User: The target is a GIY-YIG domain-containing protein from Bacillales, possibly just one domain of it, and the binder is a nanobody. How does the starting design sit?

Target: MMIDPHWKLKIEQLANTFMNLTPVEINTLDRYAFPKKGGIYAFTTIDQDECVYVGKSGDLRDRIFDAHLNGKGESSLRDALLGRKKTRKPIPVTTIDELDEYVVDNYSLRFYVIEDITLRGCLEDYLNALLKPVYSVSLSMK

Starting nanobody: EVQLVESGGGLVQAGGSLRLSCVASGITISNNQTAWYRQPPGNERDWVATIVEDLTQYADSVKGRFTVSRDNAKNTLYLQMNSLEPEDTATYYCWDYKNSIWGQGTLVTVSS

In silico complex, binder last:
């Protein structure tokens, strides 16, 4: 059983590039900034750049802007923040408006286009293994 | 002060080429993630190409025909568009990921 050295280098290079992206303030992002393409993304704390969530999608605009940020559709991040996934540390909010405000006030965002389905899945898994984000579902639920 | 300005758009026949420029001022775009987006008439703005350091990515519809590049000395992002098709007709915008700013756009019209 052997590691493919070209694949290993590719995964490591892309993960390093992604982690080294400057986090973006969420309230400055309009809907158009999110590509209608597949990719990976991460939410990090504003003060410490600590990763709290890593995910992937076939459509970054739909997953990040519509679902995670605006509550249109399923959002494991929103569920985790509200304590619906048996997280250890739900945030102290009671309304959807408070949740939306909390996310904007406490987190920054990175995203990167990766249309190759296998590659973005492998990168999501690699980043989750390295960073162990407190709210990521793949570590605790799937 | 912090500004992106696109230029180089115009009318071109199918099969032709154009080079778009995006000049940054008030910020340095070297090594930053920067991208080209386009908005076809009557449609939403969507992603075309990205450059981060020396890594580039392209939407499938433009791969092999478009090349994104950056001149750090001129603080300028480029999009070389070859083998242009009528479906490439759009207003082209540059986007600076770090500062979350758009340019004003430059119109590209590709006639058959």
């Amino acid at each position: 059983m052997m590691i493919d050295p070209h694949w290993k280098l590719k995964i490591e290079q892309l993960a390093n590039t992604f982690m080294n992206l400057t986090p973006v303030e969420i309230n400055t992002l309009d809907r158009y900034a999110f590509p209608k393409k597949g990719g990976i993304y991460a939410f990090t704390t504003i003060d410490q750049d600590e990763c709290v969530y890593v995910g992937k999608s076939g459509d970054l605009r739909d997953r990040i802007f519509d679902a995670h940020l605006n509550g249109k559709g399923e959002s494991s991040l929103r569920d985790a923040l509200l304590g619906r996934k048996k997280t250890r540390k739900p945030i102290p909010v009671t309304t959807i408006d408070e949740l939306d405000e909390y996310v904007v006030d406490n987190y920054s965002l990175r995203f990167y286009v990766i249309e190759d389905i296998t590659l973005r899945g492998c990168l999501e898994d690699y980043l989750n293994a390295l960073l162990k984000p407190v709210y990521s579902v793949s570590l605790s639920m799937k | 002060e912090v500004q992106l300005v696109e230029s180089g758009g115009g009318l071109v026949q199918a099969g032709g080429s154009l080079r778009l420029s995006c000049v940054a001022s008030g910020i340095t775009i070297s090594n930053n993630q920067t991208a080209w987006y386009r908005q076809p008439p009557g449609n939403e703005r969507d992603w075309v190409a990205t450059i981060v350091e020396d890594l580039t990515q392209y939407a499938d519809s433009v791969k092999g025909r478009f090349t994104v590049s950056r001149d750090n000395a001129k603080n300028t992002l480029y999009l070389q568009m070859n083998s242009l098709e009528p479906e490439d007709t759009a207003t082209y915008y540059c986007w600076d990921y770090k500062n979350s700013i758009w340019g004003q756009g430059t119109l590209v019209t590709v006639s058959s």

Model: Every structure and binding outcome here is predicted rather than measured. Numbering runs sequentially along each chain, with no antibody scheme.

The nanobody makes heavy use of its framework. Its E44 and D46 form salt bridges with the target's R61, while its Y37, W47 and W102 cover the target's stretch from Y32 to K37. CDR2 meets the target's T17, L21, Y112 and V113, and CDR3 reaches T22, T28, L29 and F111. Each trial mutates the incumbent, the best nanobody so far, and is judged against it.

User: What does Y to H at position 58 do?

Model: It is expected to help, so H58 enters the incumbent. This CDR2 residue only grazes the target's E115, as either tyrosine or histidine, and the contacts leave the gain unexplained.

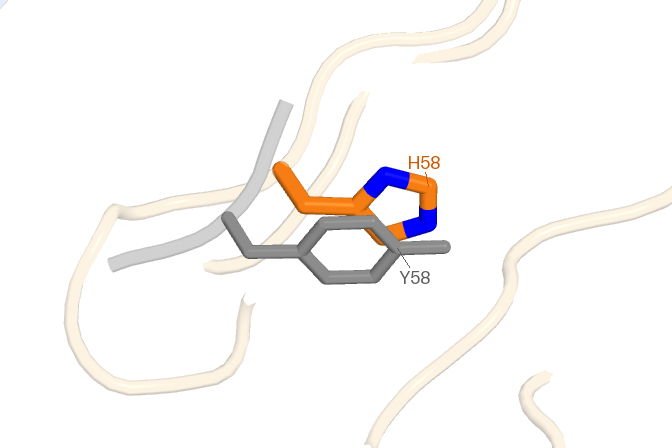
Y to H at position 58, with the old side chain gray, the new one orange and no target residue near enough to appear in blue. These views use one predicted model apiece and draw its polar contacts as dashes; the discussion ignores those that don't recur across predictions.

User: And Q to F at position 57?

Model: That is expected to hurt, and Q57 stays. In CDR2, the glutamine rests against the target's Y112 and hydrogen bonds to the backbone of V113. Phenylalanine cannot make that bond and touches the target's L14 instead. The binder's D46 also loses the target's K36 and R61, and new bonds from the binder's E53 and Y97 apparently fail to compensate.

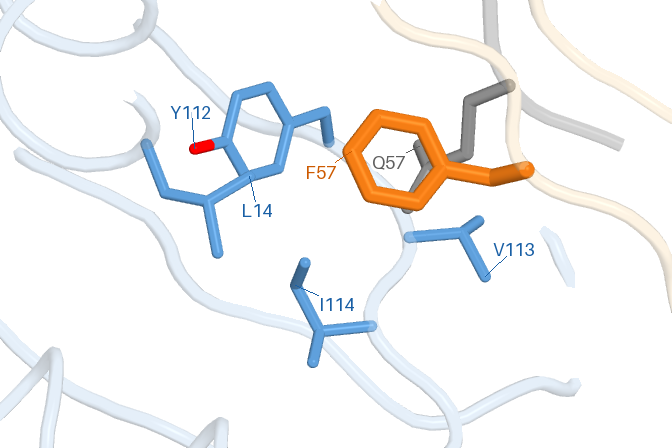
Q to F at position 57, with target residues L14, Y112, V113 and I114.

User: What about L to R at position 55 with A to P at position 59?

Model: The pair is expected to hurt and is dropped. Both sites are in CDR2. Arginine lies against the target's T17 as leucine does, and proline, like alanine, skims K37 and E115. The binder's D46 loses its hold on the target's K36 and K37, which may explain the decline, but neither mutation can be singled out.

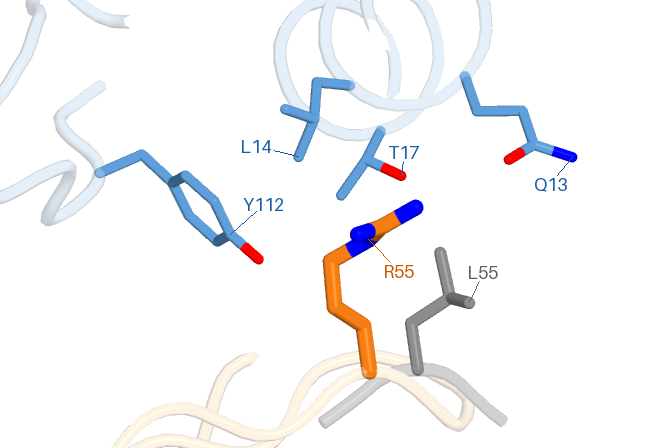
L to R at position 55, with target residues Q13, L14, T17 and Y112.

User: How does Q to Y at position 57 fare?

Model: It is expected to hurt badly, so the incumbent stands. The nanobody can no longer be placed reliably, leaving no new contacts to read. A rigid ring may be a poor substitute for the amide that reaches the target's V113 backbone.

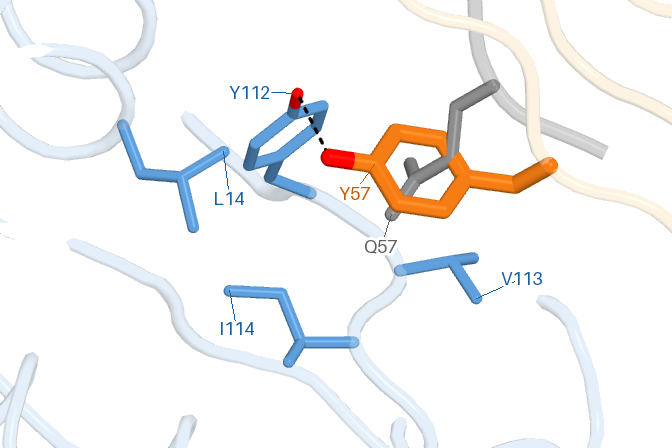
Q to Y at position 57, with target residues L14, Y112, V113 and I114.

User: And Q to V at position 33?

Model: This is expected to hurt a great deal, and Q33 remains. In the incumbent, this CDR1 glutamine only brushes the target's L21 and F111, yet with valine the binding arrangement becomes uncertain. Such light contacts do not explain the drop, though a short, branched side chain might disturb the loop.

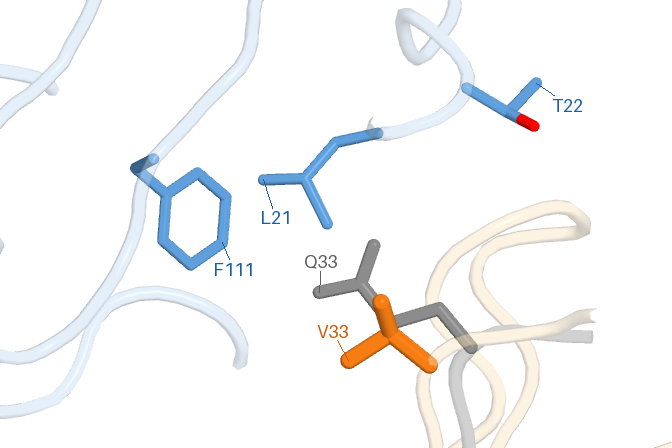
Q to V at position 33, with target residues L21, T22 and F111.

User: What happens with S to R at position 100?

Model: Arginine is expected to hurt severely and is discarded. The CDR3 serine hydrogen bonds to the target's T28, whereas the mutant has no dependable placement. A long, charged side chain may not fit where a small hydroxyl sits close to the target.

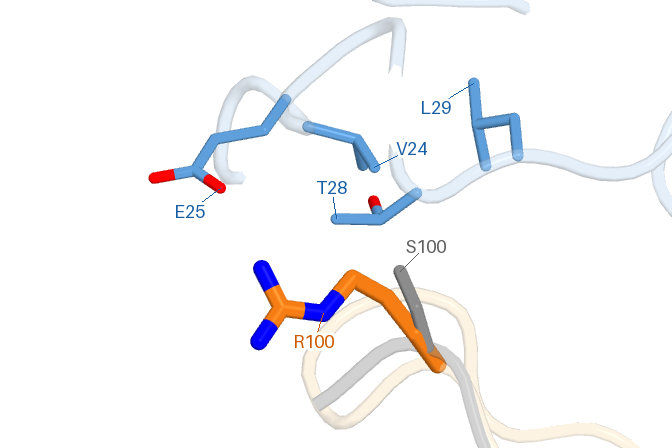
S to R at position 100, with target residues V24, E25, T28 and L29.

User: How about Y to W at position 97 plus S to G at position 100?

Model: Together they are expected to hurt sharply, so neither is kept. In CDR3, tryptophan retains tyrosine's contacts with the target's V24 and F111 and adds L29, but glycine gives up the hydrogen bond to T28. The binder's D60 also loses a backbone bond with the target's E115. Either the extra bulk or the missing hydroxyl could be responsible.

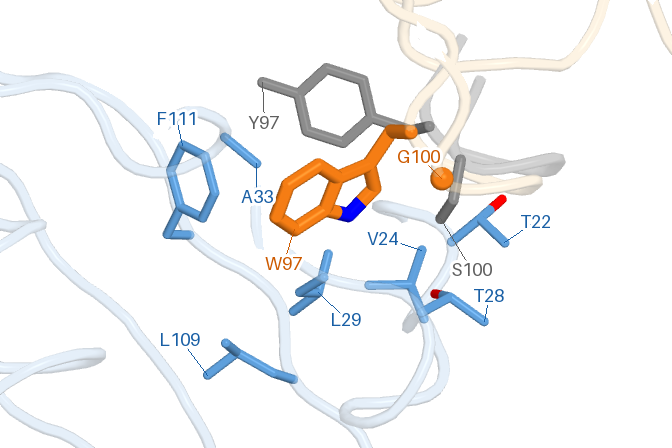
Y to W at position 97 and S to G at position 100, with target residues including V24, T28, L29 and F111.

User: What does L to Q at position 55 do?

Model: It is expected to make little difference, and L55 stays. Leucine leans on the target's T17, while glutamine hydrogen bonds to it. Threonine offers both a methyl and a hydroxyl, which may be why either partner serves.

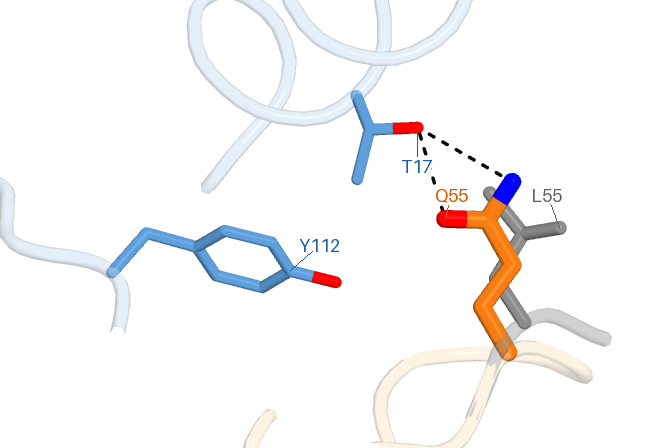
L to Q at position 55, with target residues T17 and Y112.

User: And V to L at position 52 with Q to T at position 57?

Model: The combination is expected to hurt greatly and is set aside. The incumbent's V52, in CDR2, sits against the target's L21, and its Q57 bonds to the V113 backbone. The double mutant has no trustworthy fit. Leucine might crowd its site, or threonine might fall short of the backbone, but the trial cannot separate them.

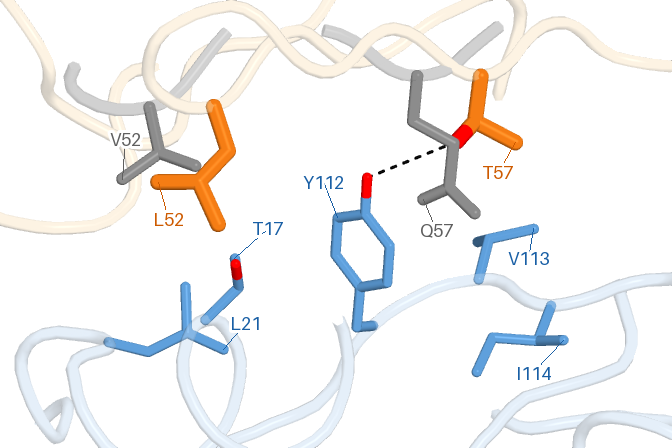
V to L at position 52 and Q to T at position 57, with target residues including L21, Y112 and V113.

User: What about Y to L at position 97?

Model: It is expected to hurt, leaving Y97 in place. Leucine keeps the contact with the target's V24 but loses F111, and the binder's S100 shifts its hydrogen bond to the target's T28 backbone. Losing F111 with nothing to replace it is a plausible cost.

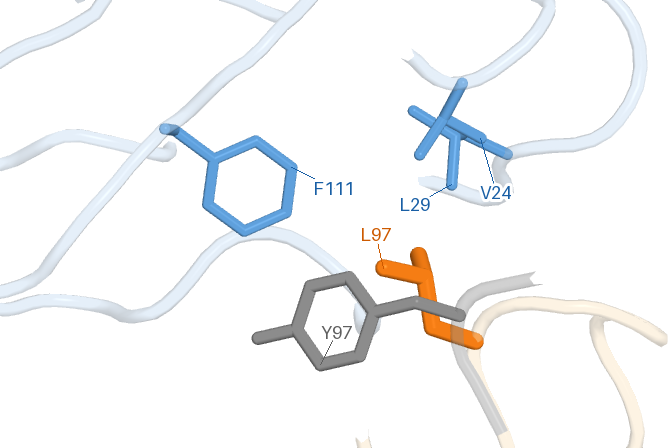
Y to L at position 97, with target residues V24, L29 and F111.

User: How does A to L at position 59 fare?

Model: This one is expected to help, and L59 joins the incumbent. Alanine hardly reaches the target's K37 and E115, whereas leucine settles against K37. Lysine's long hydrocarbon stem can suit a nonpolar neighbor, which likely contributes. The binder's Q33 also gains firmer contact with the target's L21.

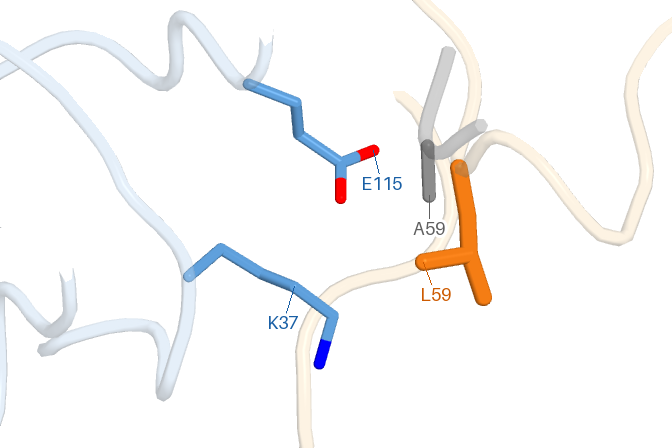
A to L at position 59, with target residues K37 and E115.

User: And T to S at position 50 with Y to S at position 97?

Model: The two are expected to help, and both are adopted. Position 50, in CDR2, has no lasting target contact either way. S97 gives up tyrosine's contact with the target's F111 and just skims V24. The binder's W95 now meets F111 and its S100 meets L29, although its Q33, D60 and K98 lose contacts. Removing the ring may let CDR3 settle differently, but the credit belongs to the pair.

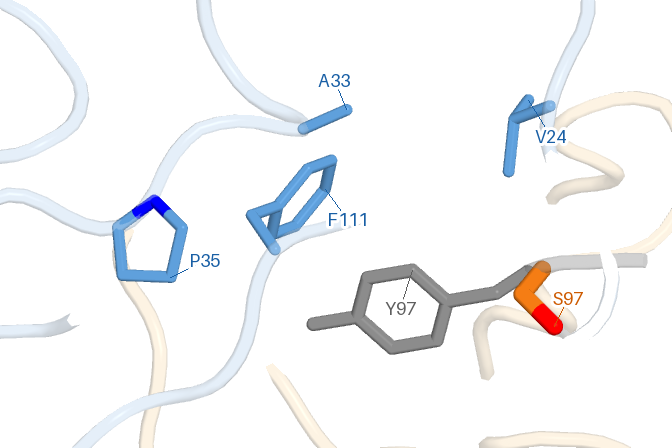
Y to S at position 97, with target residues V24, A33, P35 and F111.

User: What does S to A at position 97 do?

Model: It is expected to leave things about level, so S97 stays. Both residues only graze the target's V24, and other contacts reshuffle without net benefit. The serine hydroxyl appears dispensable.

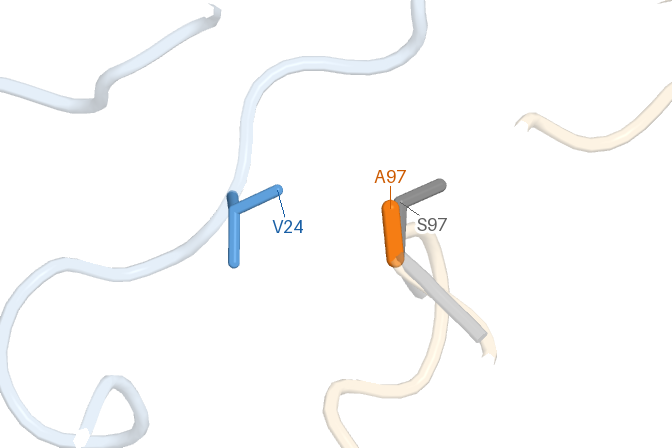
S to A at position 97, with target residue V24.

User: What about Q to Y at position 57 in this incumbent?

Model: Again it is expected to hurt badly and is rejected. Tyrosine touches the target's V113 but loses both the bond to its backbone and the contact with Y112. The binder's D60 regains its backbone bond with the target's E115, evidently too little to offset that.

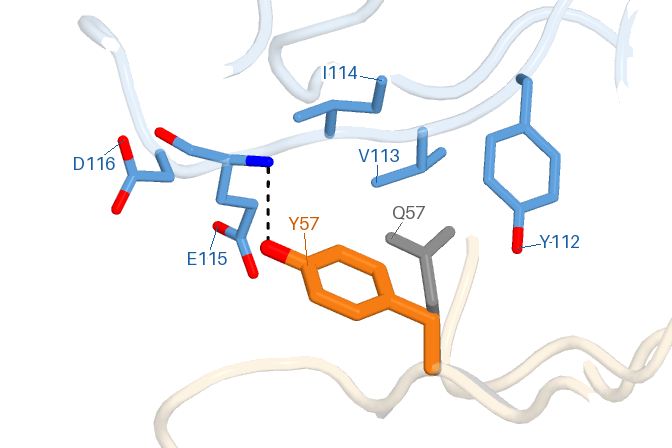
Q to Y at position 57, with target residues including Y112, V113 and E115.

User: And S to G at position 97?

Model: It is expected to have no clear effect, and the incumbent is unchanged. Glycine also sits at the fringe of the target's V24. With serine, alanine and glycine roughly equivalent, this side chain seems to contribute little directly in the current design.

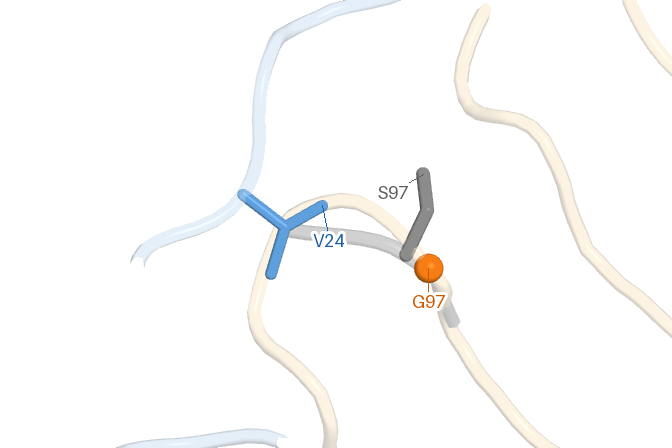
S to G at position 97, with target residue V24.

User: How does Q to N at position 57 fare?

Model: Asparagine is expected to help and becomes part of the incumbent. One carbon shorter, it touches the target's V113 less but preserves the bond to its backbone and the contact with Y112. The binder's D60 now lies against the target's E115 and makes a backbone bond with it. The shorter amide may draw this region closer while keeping the bond that the aromatic replacements lack.

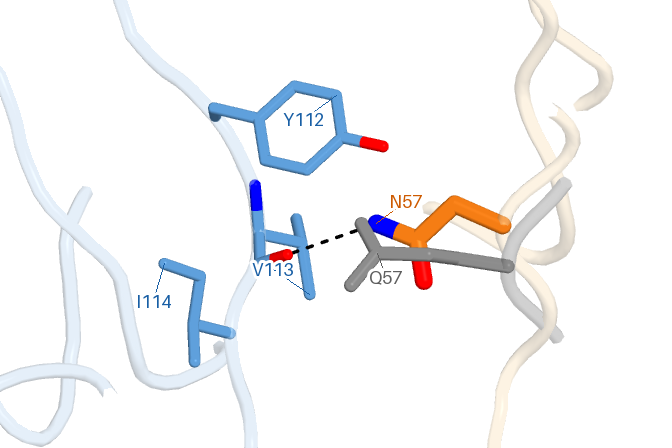
Q to N at position 57, with target residues Y112, V113 and I114.

User: What about W to I at position 95?

Model: That is expected to hurt, so W95 is retained. This CDR3 tryptophan spans the target's A33 and F111, while isoleucine reaches only A33. A new hydrogen bond from the binder's N32 to the target's T22 does not seem to replace the broad ring.

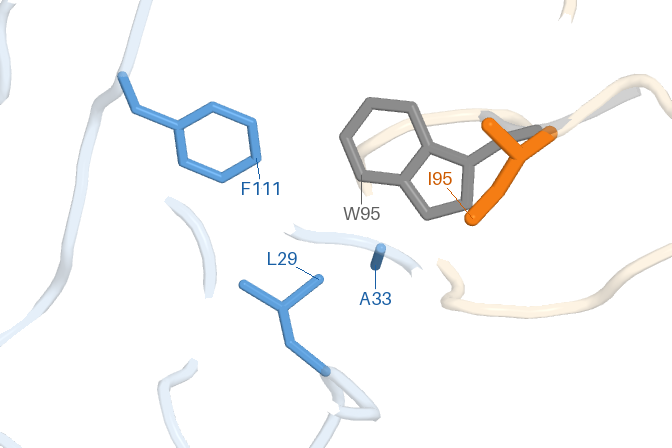
W to I at position 95, with target residues L29, A33 and F111.

User: Which design comes out best?

Model: It is the nanobody carrying S50, N57, H58, L59 and S97. It is predicted to bind far better than the starting design, with a confidently modelled interface.

Final nanobody: EVQLVESGGGLVQAGGSLRLSCVASGITISNNQTAWYRQPPGNERDWVASIVEDLTNHLDSVKGRFTVSRDNAKNTLYLQMNSLEPEDTATYYCWDSKNSIWGQGTLVTVSS

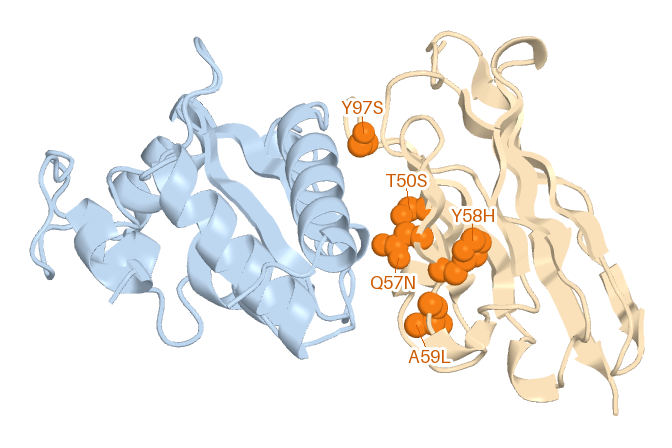
The final complex, with the target pale blue, the binder pale orange and the side chains that differ from the start as orange spheres.

User: What does this target want from a binder?

Model: The predictions favor a small amide at binder position 57 to bond with the target's V113 backbone, leucine at 59 against K37, and tryptophan at 95 across A33 and F111. They also favor serine at 100 beside the target's T28, glutamine at 33 near L21 and F111, and histidine at 58, for unclear reasons. Position 97 can be small, at least alongside S50, and 55 accepts leucine or glutamine.

The binder's framework supplies much of the modelled interface, though no trial mutates it. Its acidic E44 and D46 face the target's R31, K37 and R61, and its aromatic Y37, W47 and W102 cover Y32, A33 and P35.

The predictions argue against aromatic rings at binder position 57, valine at 33, arginine at 100, leucine at 97 and isoleucine at 95.